Mutating a minibinder against a Holliday junction resolvase

The target is the Holliday junction resolvase from Lacticaseibacillus.

Target sequence: MTQYAQRAFTGEPLEGPIDFRLKIYRPIQKAGSKALKAKKVSGEILPTVKPDLDNVYKAVSDALTGIVYVDDNQVTDLLVIKRYSDNPRVEVEIKGLE

Starting binder sequence: DKNYFKLILSWDSEDKPILAFIPFDKNGEPLFETKAKFKTKYLDDMSDDDKAELSKLIRAFVLAVKEGKKPFYFNENGELVLIQ

In silico complex, binder last:
Amino acid sequence: MTQYAQRAFTGEPLEGPIDFRLKIYRPIQKAGSKALKAKKVSGEILPTVKPDLDNVYKAVSDALTGIVYVDDNQVTDLLVIKRYSDNPRVEVEIKGLE
Amino acid sequence: DKNYFKLILSWDSEDKPILAFIPFDKNGEPLFETKAKFKTKYLDDMSDDDKAELSKLIRAFVLAVKEGKKPFYFNENGELVLIQ
């Protein structure tokens, strides 16, 4: 059973205004006390280390241009955040606003 | 009527990155999830070349999903490989 990817996402690129949300969850450094790491997990301490938000946004937005939306000038609402996490990842969320 | 989707790029502690694409309907319900494995470094200290490489990988993955391709991964050269 080919239970994923078989229903293709075939929609035309979005043409109207877009809400673009990018959330970067950075790995927690191994150095440091248990208390420090707990504060990073809870979000009490925020990352002031790489990656730079604009670099990640440019890579993702360039990748999606012409496929998900026509032009990045359609982005009228932009959220880019960086947090520590025990589950390092990048989440991108795109939503048409009309 | 308006498209909504979520793209997730994750790394575990074993350097096994996963790229997932989850389109949603207008009610916020997920339609399906497609995953691929690939090799790339984490986002720290990205050069211009690193940014271009990441962008190409994401683009190739999203295009493959839109074309309804079967499960796939990106090999060590960054090439999309379909899984039999």

Every structure and binding outcome here is a computed prediction, untested by experiment.

We begin with F5Y and P71G. The binder's F5, in its first strand, rests against target V68 and I94, while its loop residue P71 makes no lasting contact. Good idea or bad idea for binding?

Bad idea; predicted binding drops. Y5 keeps the backbone hydrogen bond to target I94 but now packs against target F9 and V68. A hydroxyl may suit this greasy patch poorly, though glycine could also loosen the loop. The starting sequence remains our working design.

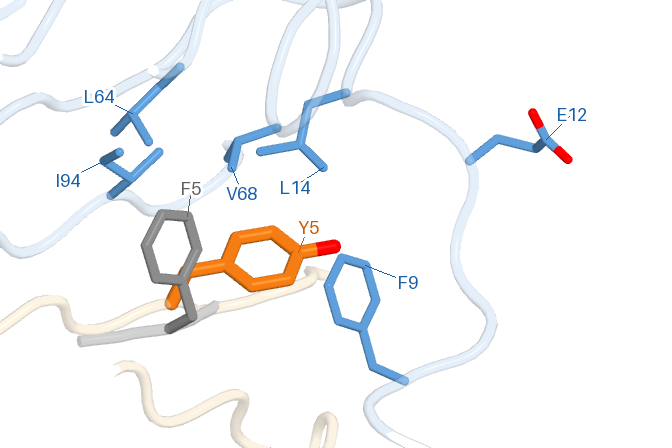
F5Y near target F9, V68 and I94, with the old side chain gray, the new one orange and target residues blue. Here and below, any dashes link polar atoms that lie close in one sampled model; the discussion ignores those that don't recur across predictions.

Along the same strand, L9 forms a backbone hydrogen bond with target V90. Is binding gained or reduced with L9E?

Greatly reduced, in the prediction, and the binder can no longer be placed reliably. Burying a charge where the two strands pair is probably costly. We keep leucine.

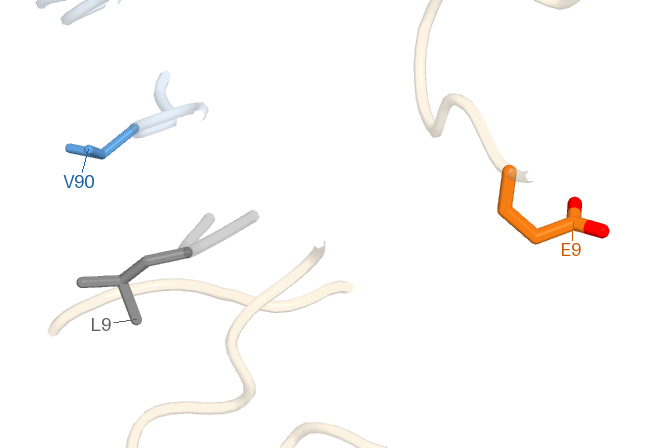
L9E beside target V90, with the variant laid onto the earlier pose.

Next come D44T and E67Q. The binder's loop residue D44 makes a salt bridge with target R26 and touches target K50; its helix residue E67 grazes target A8. Is this pair an upgrade?

No, it is predicted to be a sideways move, and we leave it. T44 still touches K50 but loses the salt bridge, suggesting that the bridge is dispensable or its loss is offset elsewhere.

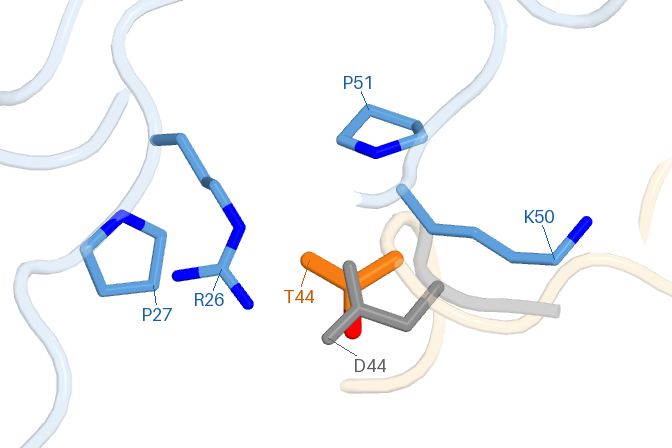
D44T with target R26, P27, K50 and P51.

In that loop, L43 lies against target P51 and V56. Does L43F retain, exceed or fall short of the working design's binding?

It retains it, as modelled. The ring also reaches target V90, but the extra contact brings no evident benefit, so leucine stays.

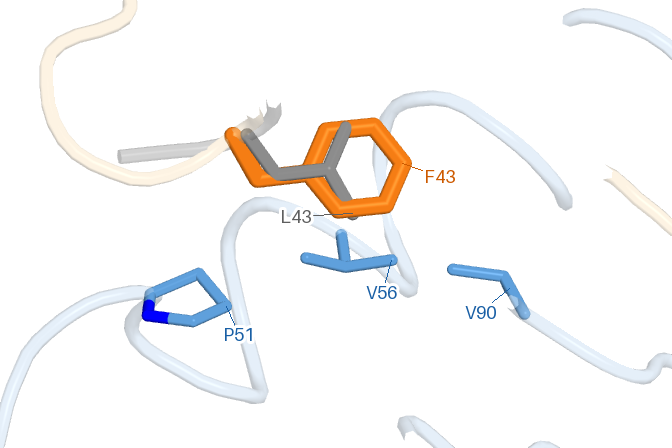
L43F with target P51, V56 and V90.

Return to the binder's L9 and its backbone bond to target V90. Is L9I a good idea or a bad one?

Neither, really; predicted binding holds steady. Isoleucine preserves the bond and adds side-chain contact with V90. This position seems to accept another hydrophobic residue far more readily than a charge. The working design is unchanged.

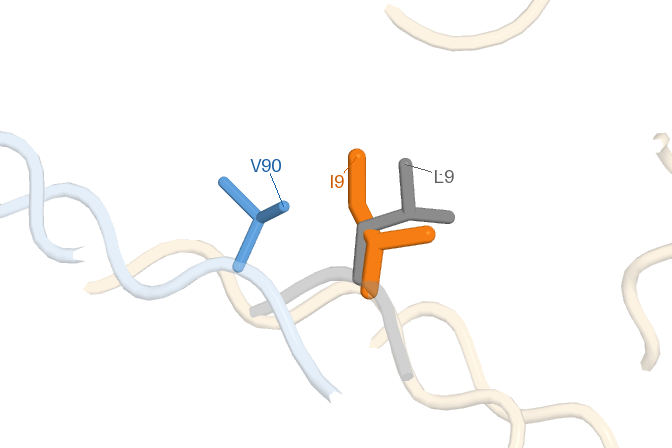
L9I beside target V90.

Now take K6Y with K66I. The binder's strand residue K6 only brushes target E91, V92 and E93. Its helix residue K66 leans on target F9 and hydrogen-bonds to the backbone of target G11 and I67. Is binding gained or reduced?

Reduced, by prediction, and we discard both. There is no trustworthy pose to inspect. Isoleucine cannot make lysine's side-chain hydrogen bonds, which is a plausible cause, but K6Y may share the blame.

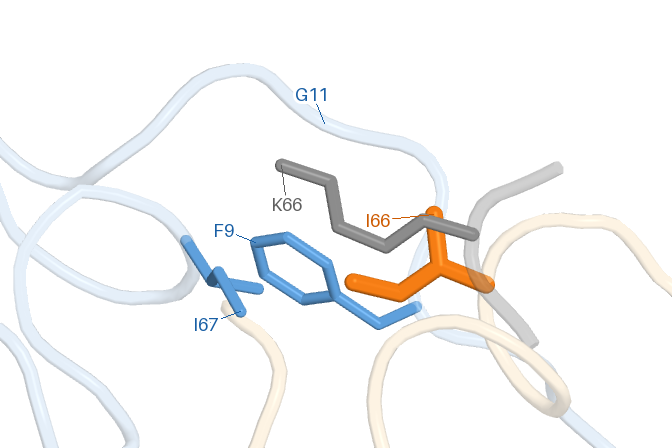
K66I with target F9, G11 and I67.

Consider P23I with S55K. P23, in the binder's second strand, touches target F9. S55, in its helix, sits against target A59 and hydrogen-bonds to the backbone of target A59 and A63. Is this an upgrade?

Yes, a large predicted upgrade, and both mutations enter the working design. I23 has no stable target contact, while K55 lies against target D62 and A63, and binder V62 picks up target I67. A long, positive side chain beside acidic D62 is an appealing explanation. But replacing proline could also improve the binder's strand, and this round cannot separate the two.

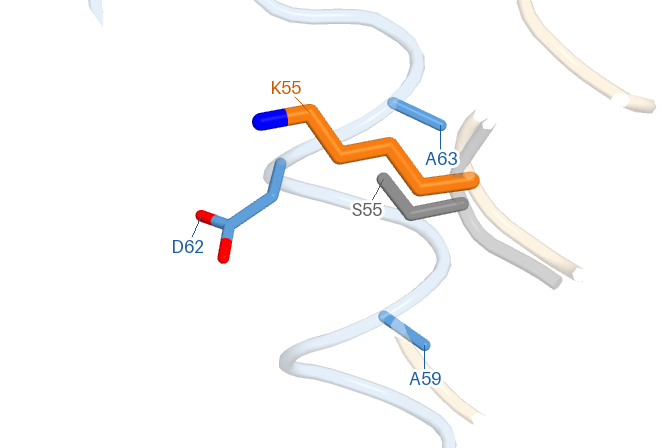
S55K with target A59, D62 and A63.

The binder's K70 sits in a loop with no consistent target contact. Does K70A retain, exceed or fall short of the working design's binding?

It exceeds it in the prediction, so we carry it forward. A70 makes no consistent contact in this model either, leaving the gain unexplained by contacts.

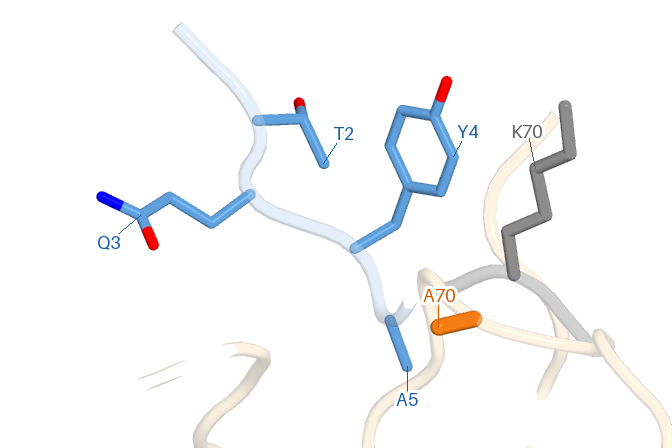
K70A near target T2, Q3, Y4 and A5.

What about Y42P with L43F? The binder's loop residue Y42 touches target I24, R26, P27, P51 and P88, and hydrogen-bonds to the backbone of target Y25 and R89. Its neighbor L43 meets target P51 and V56. Good idea or bad?

Bad idea; predicted binding drops sharply, and we keep neither. Both positions lose their hold on the target, and the binder shifts. Since L43F alone was tolerated earlier, suspicion falls on proline, which removes a broad aromatic surface and constrains the backbone.

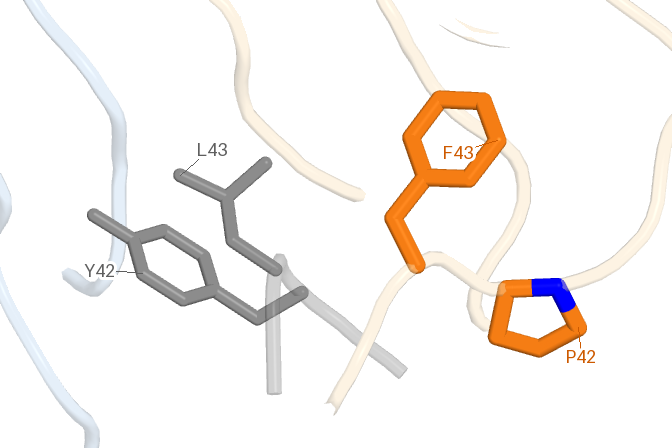
Y42P and L43F, with the old binder laid onto the new pose.

Now try L43F alone on the current working design, where leucine still meets target P51 and V56. Is binding gained or reduced?

Neither; computed binding is about the same, and leucine stays. F43 contacts target V56, A59, V60 and V90, while binder L9 loses its packing against V90. This strengthens the case against Y42P in the previous round.

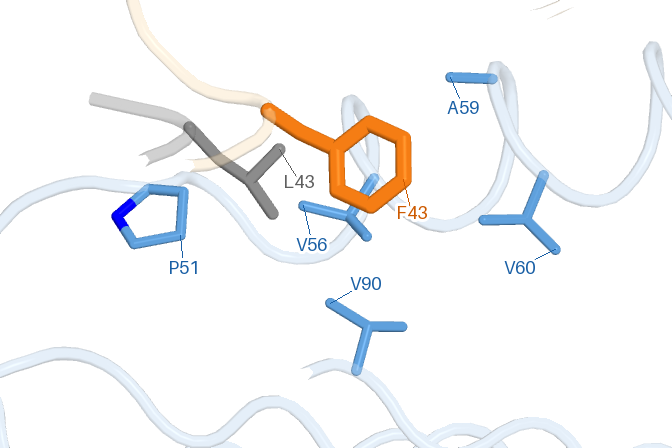
L43F with target P51, V56, A59, V60 and V90.

Suppose we combine L9I and L43F. Binder L9 both bonds to and packs against target V90, and binder L43 touches target P51 and V56. Is the combination an upgrade?

No, it is a large predicted downgrade, and we drop it. F43 adds contact with V90, I9 keeps only its backbone bond, and binder W11 loses its contact with V90. The two new side chains may compete for room there, although L9I was never tried alone on this working design. Mutations tolerated separately need not be tolerated together.

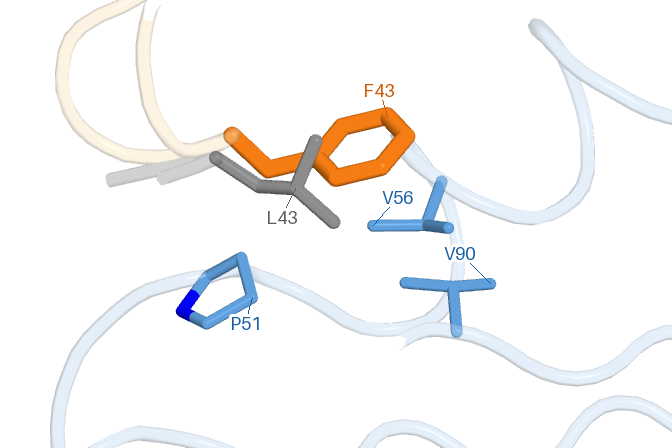
L43F, in the variant also carrying L9I, with target P51, V56 and V90.

The binder's D12 is a loop residue with no regular partner on the target. Does D12E retain, exceed or fall short of the working design's binding?

It exceeds it, as computed, and joins the working design. E12 finds no partner itself, but binder E14 gains a salt bridge with target K30, and binder L31 meets target R7, while binder Y42 and L43 give up some contacts. The benefit may be indirect, through an adjustment of the loop.

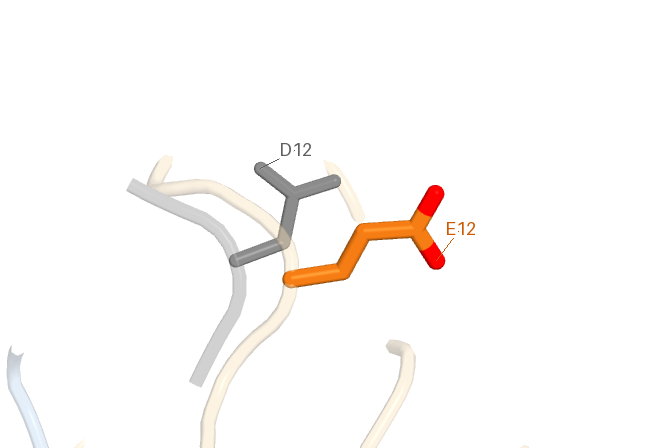
D12E, with no target residue close enough to be drawn.

Back at binder D44, the loop side chain now touches just target K50. Is D44N a good idea or a bad one?

Neither, really; predicted binding holds steady, and we keep aspartate. Asparagine maintains the K50 contact. Together with the threonine tried earlier, this suggests that the position does not need a negative charge.

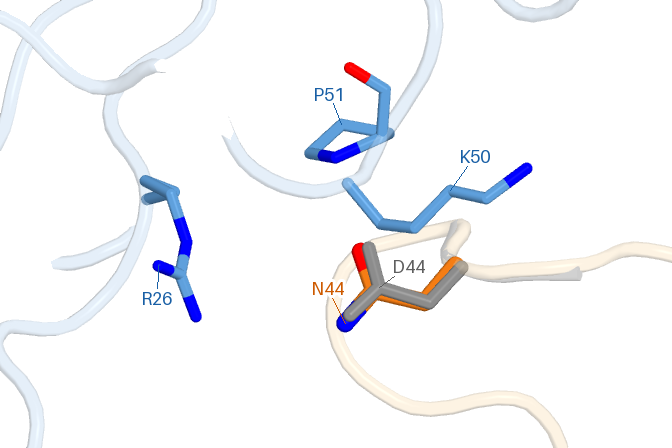
D44N with target R26, K50 and P51.

In the working design's current model, binder A70 rests against target Y4. Is binding gained or reduced with A70F?

Neither; it is essentially unchanged in the prediction. The ring merely skims target A8, and binder L31 and F32 lose contact with target Y4. Extra bulk seems to offer nothing here, so alanine stays.

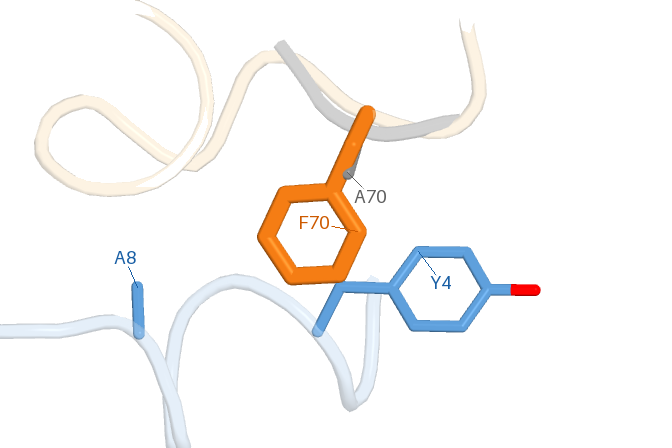
A70F with target Y4 and A8.

Nearby, the binder's loop residue G68 lightly touches target T2 and A5. Is G68S an upgrade?

No, it is a predicted downgrade, so glycine stays. Serine makes no lasting contact, and binder L31 and A70 come away from target Y4. Similar losses were tolerated in the previous round, so a likelier reason may be that this turn after the helix needs glycine's backbone freedom.

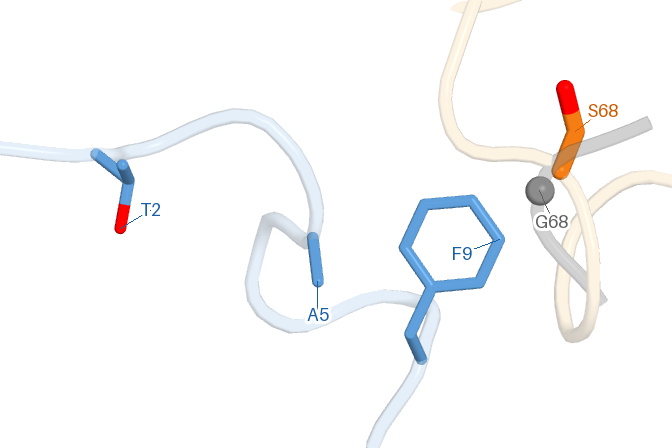
G68S with target T2, A5 and F9.

The binder's M46, also in a loop, only just reaches target A59. Does M46L retain, exceed or fall short of the working design's binding?

It is predicted to retain it, and is not adopted. Leucine has no persistent target contact, but methionine probably had little to lose.

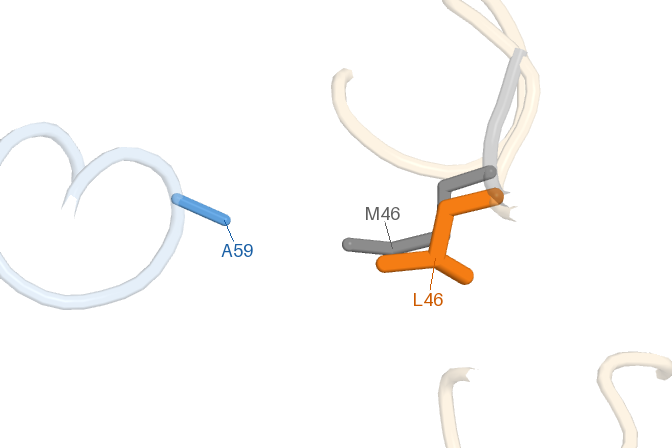
M46L near target A59.

The best design overall comes from the D12E round. It carries D12E, P23I, S55K and K70A, has a confidently modelled interface, and is predicted to bind far better than the start.

Final binder sequence: DKNYFKLILSWESEDKPILAFIIFDKNGEPLFETKAKFKTKYLDDMSDDDKAELKKLIRAFVLAVKEGKAPFYFNENGELVLIQ

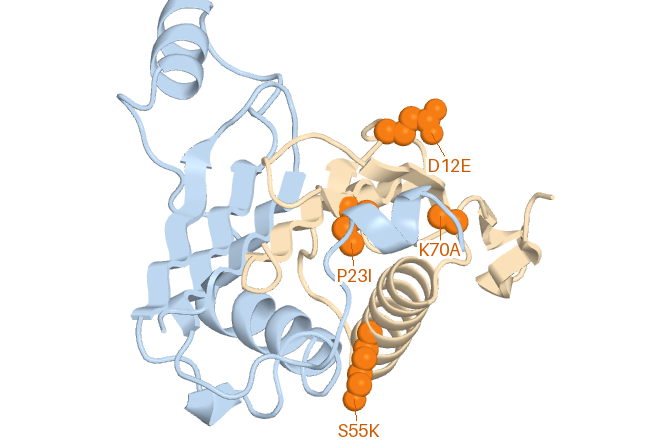
The whole final complex, with the target pale blue, the binder pale orange and side chains that differ from the start as orange spheres.

So what does this target want from a binder? The predictions favor a strand whose F5, L7 and L9 pair backbone to backbone with target I94, V92 and V90. They favor phenylalanine at binder position 5, against target F9, L64, V68 and I94, and a hydrophobic side chain at position 9. Along the binder's helix, hydrophobic I58, V62 and L63 cover target A63 and I67, while the long side chains of R59 and K66 donate hydrogen bonds to the target's backbone. In the binder's loops, the favored choices are tyrosine at 42, a hydrophobic residue at 43, glycine at 68, alanine over lysine at 70, and glutamate over aspartate at 12.

Complementary charges complete the modelled interface. Binder K55, favored together with I23, pairs with target D62, and binder E14, D25 and D45 pair with target K30, R7 and K50, respectively. The predictions argue against glutamate at binder position 9, serine at 68 and probably proline at 42. They also disfavor three pairs of mutations: F5Y with P71G, K6Y with K66I, and especially L9I with L43F.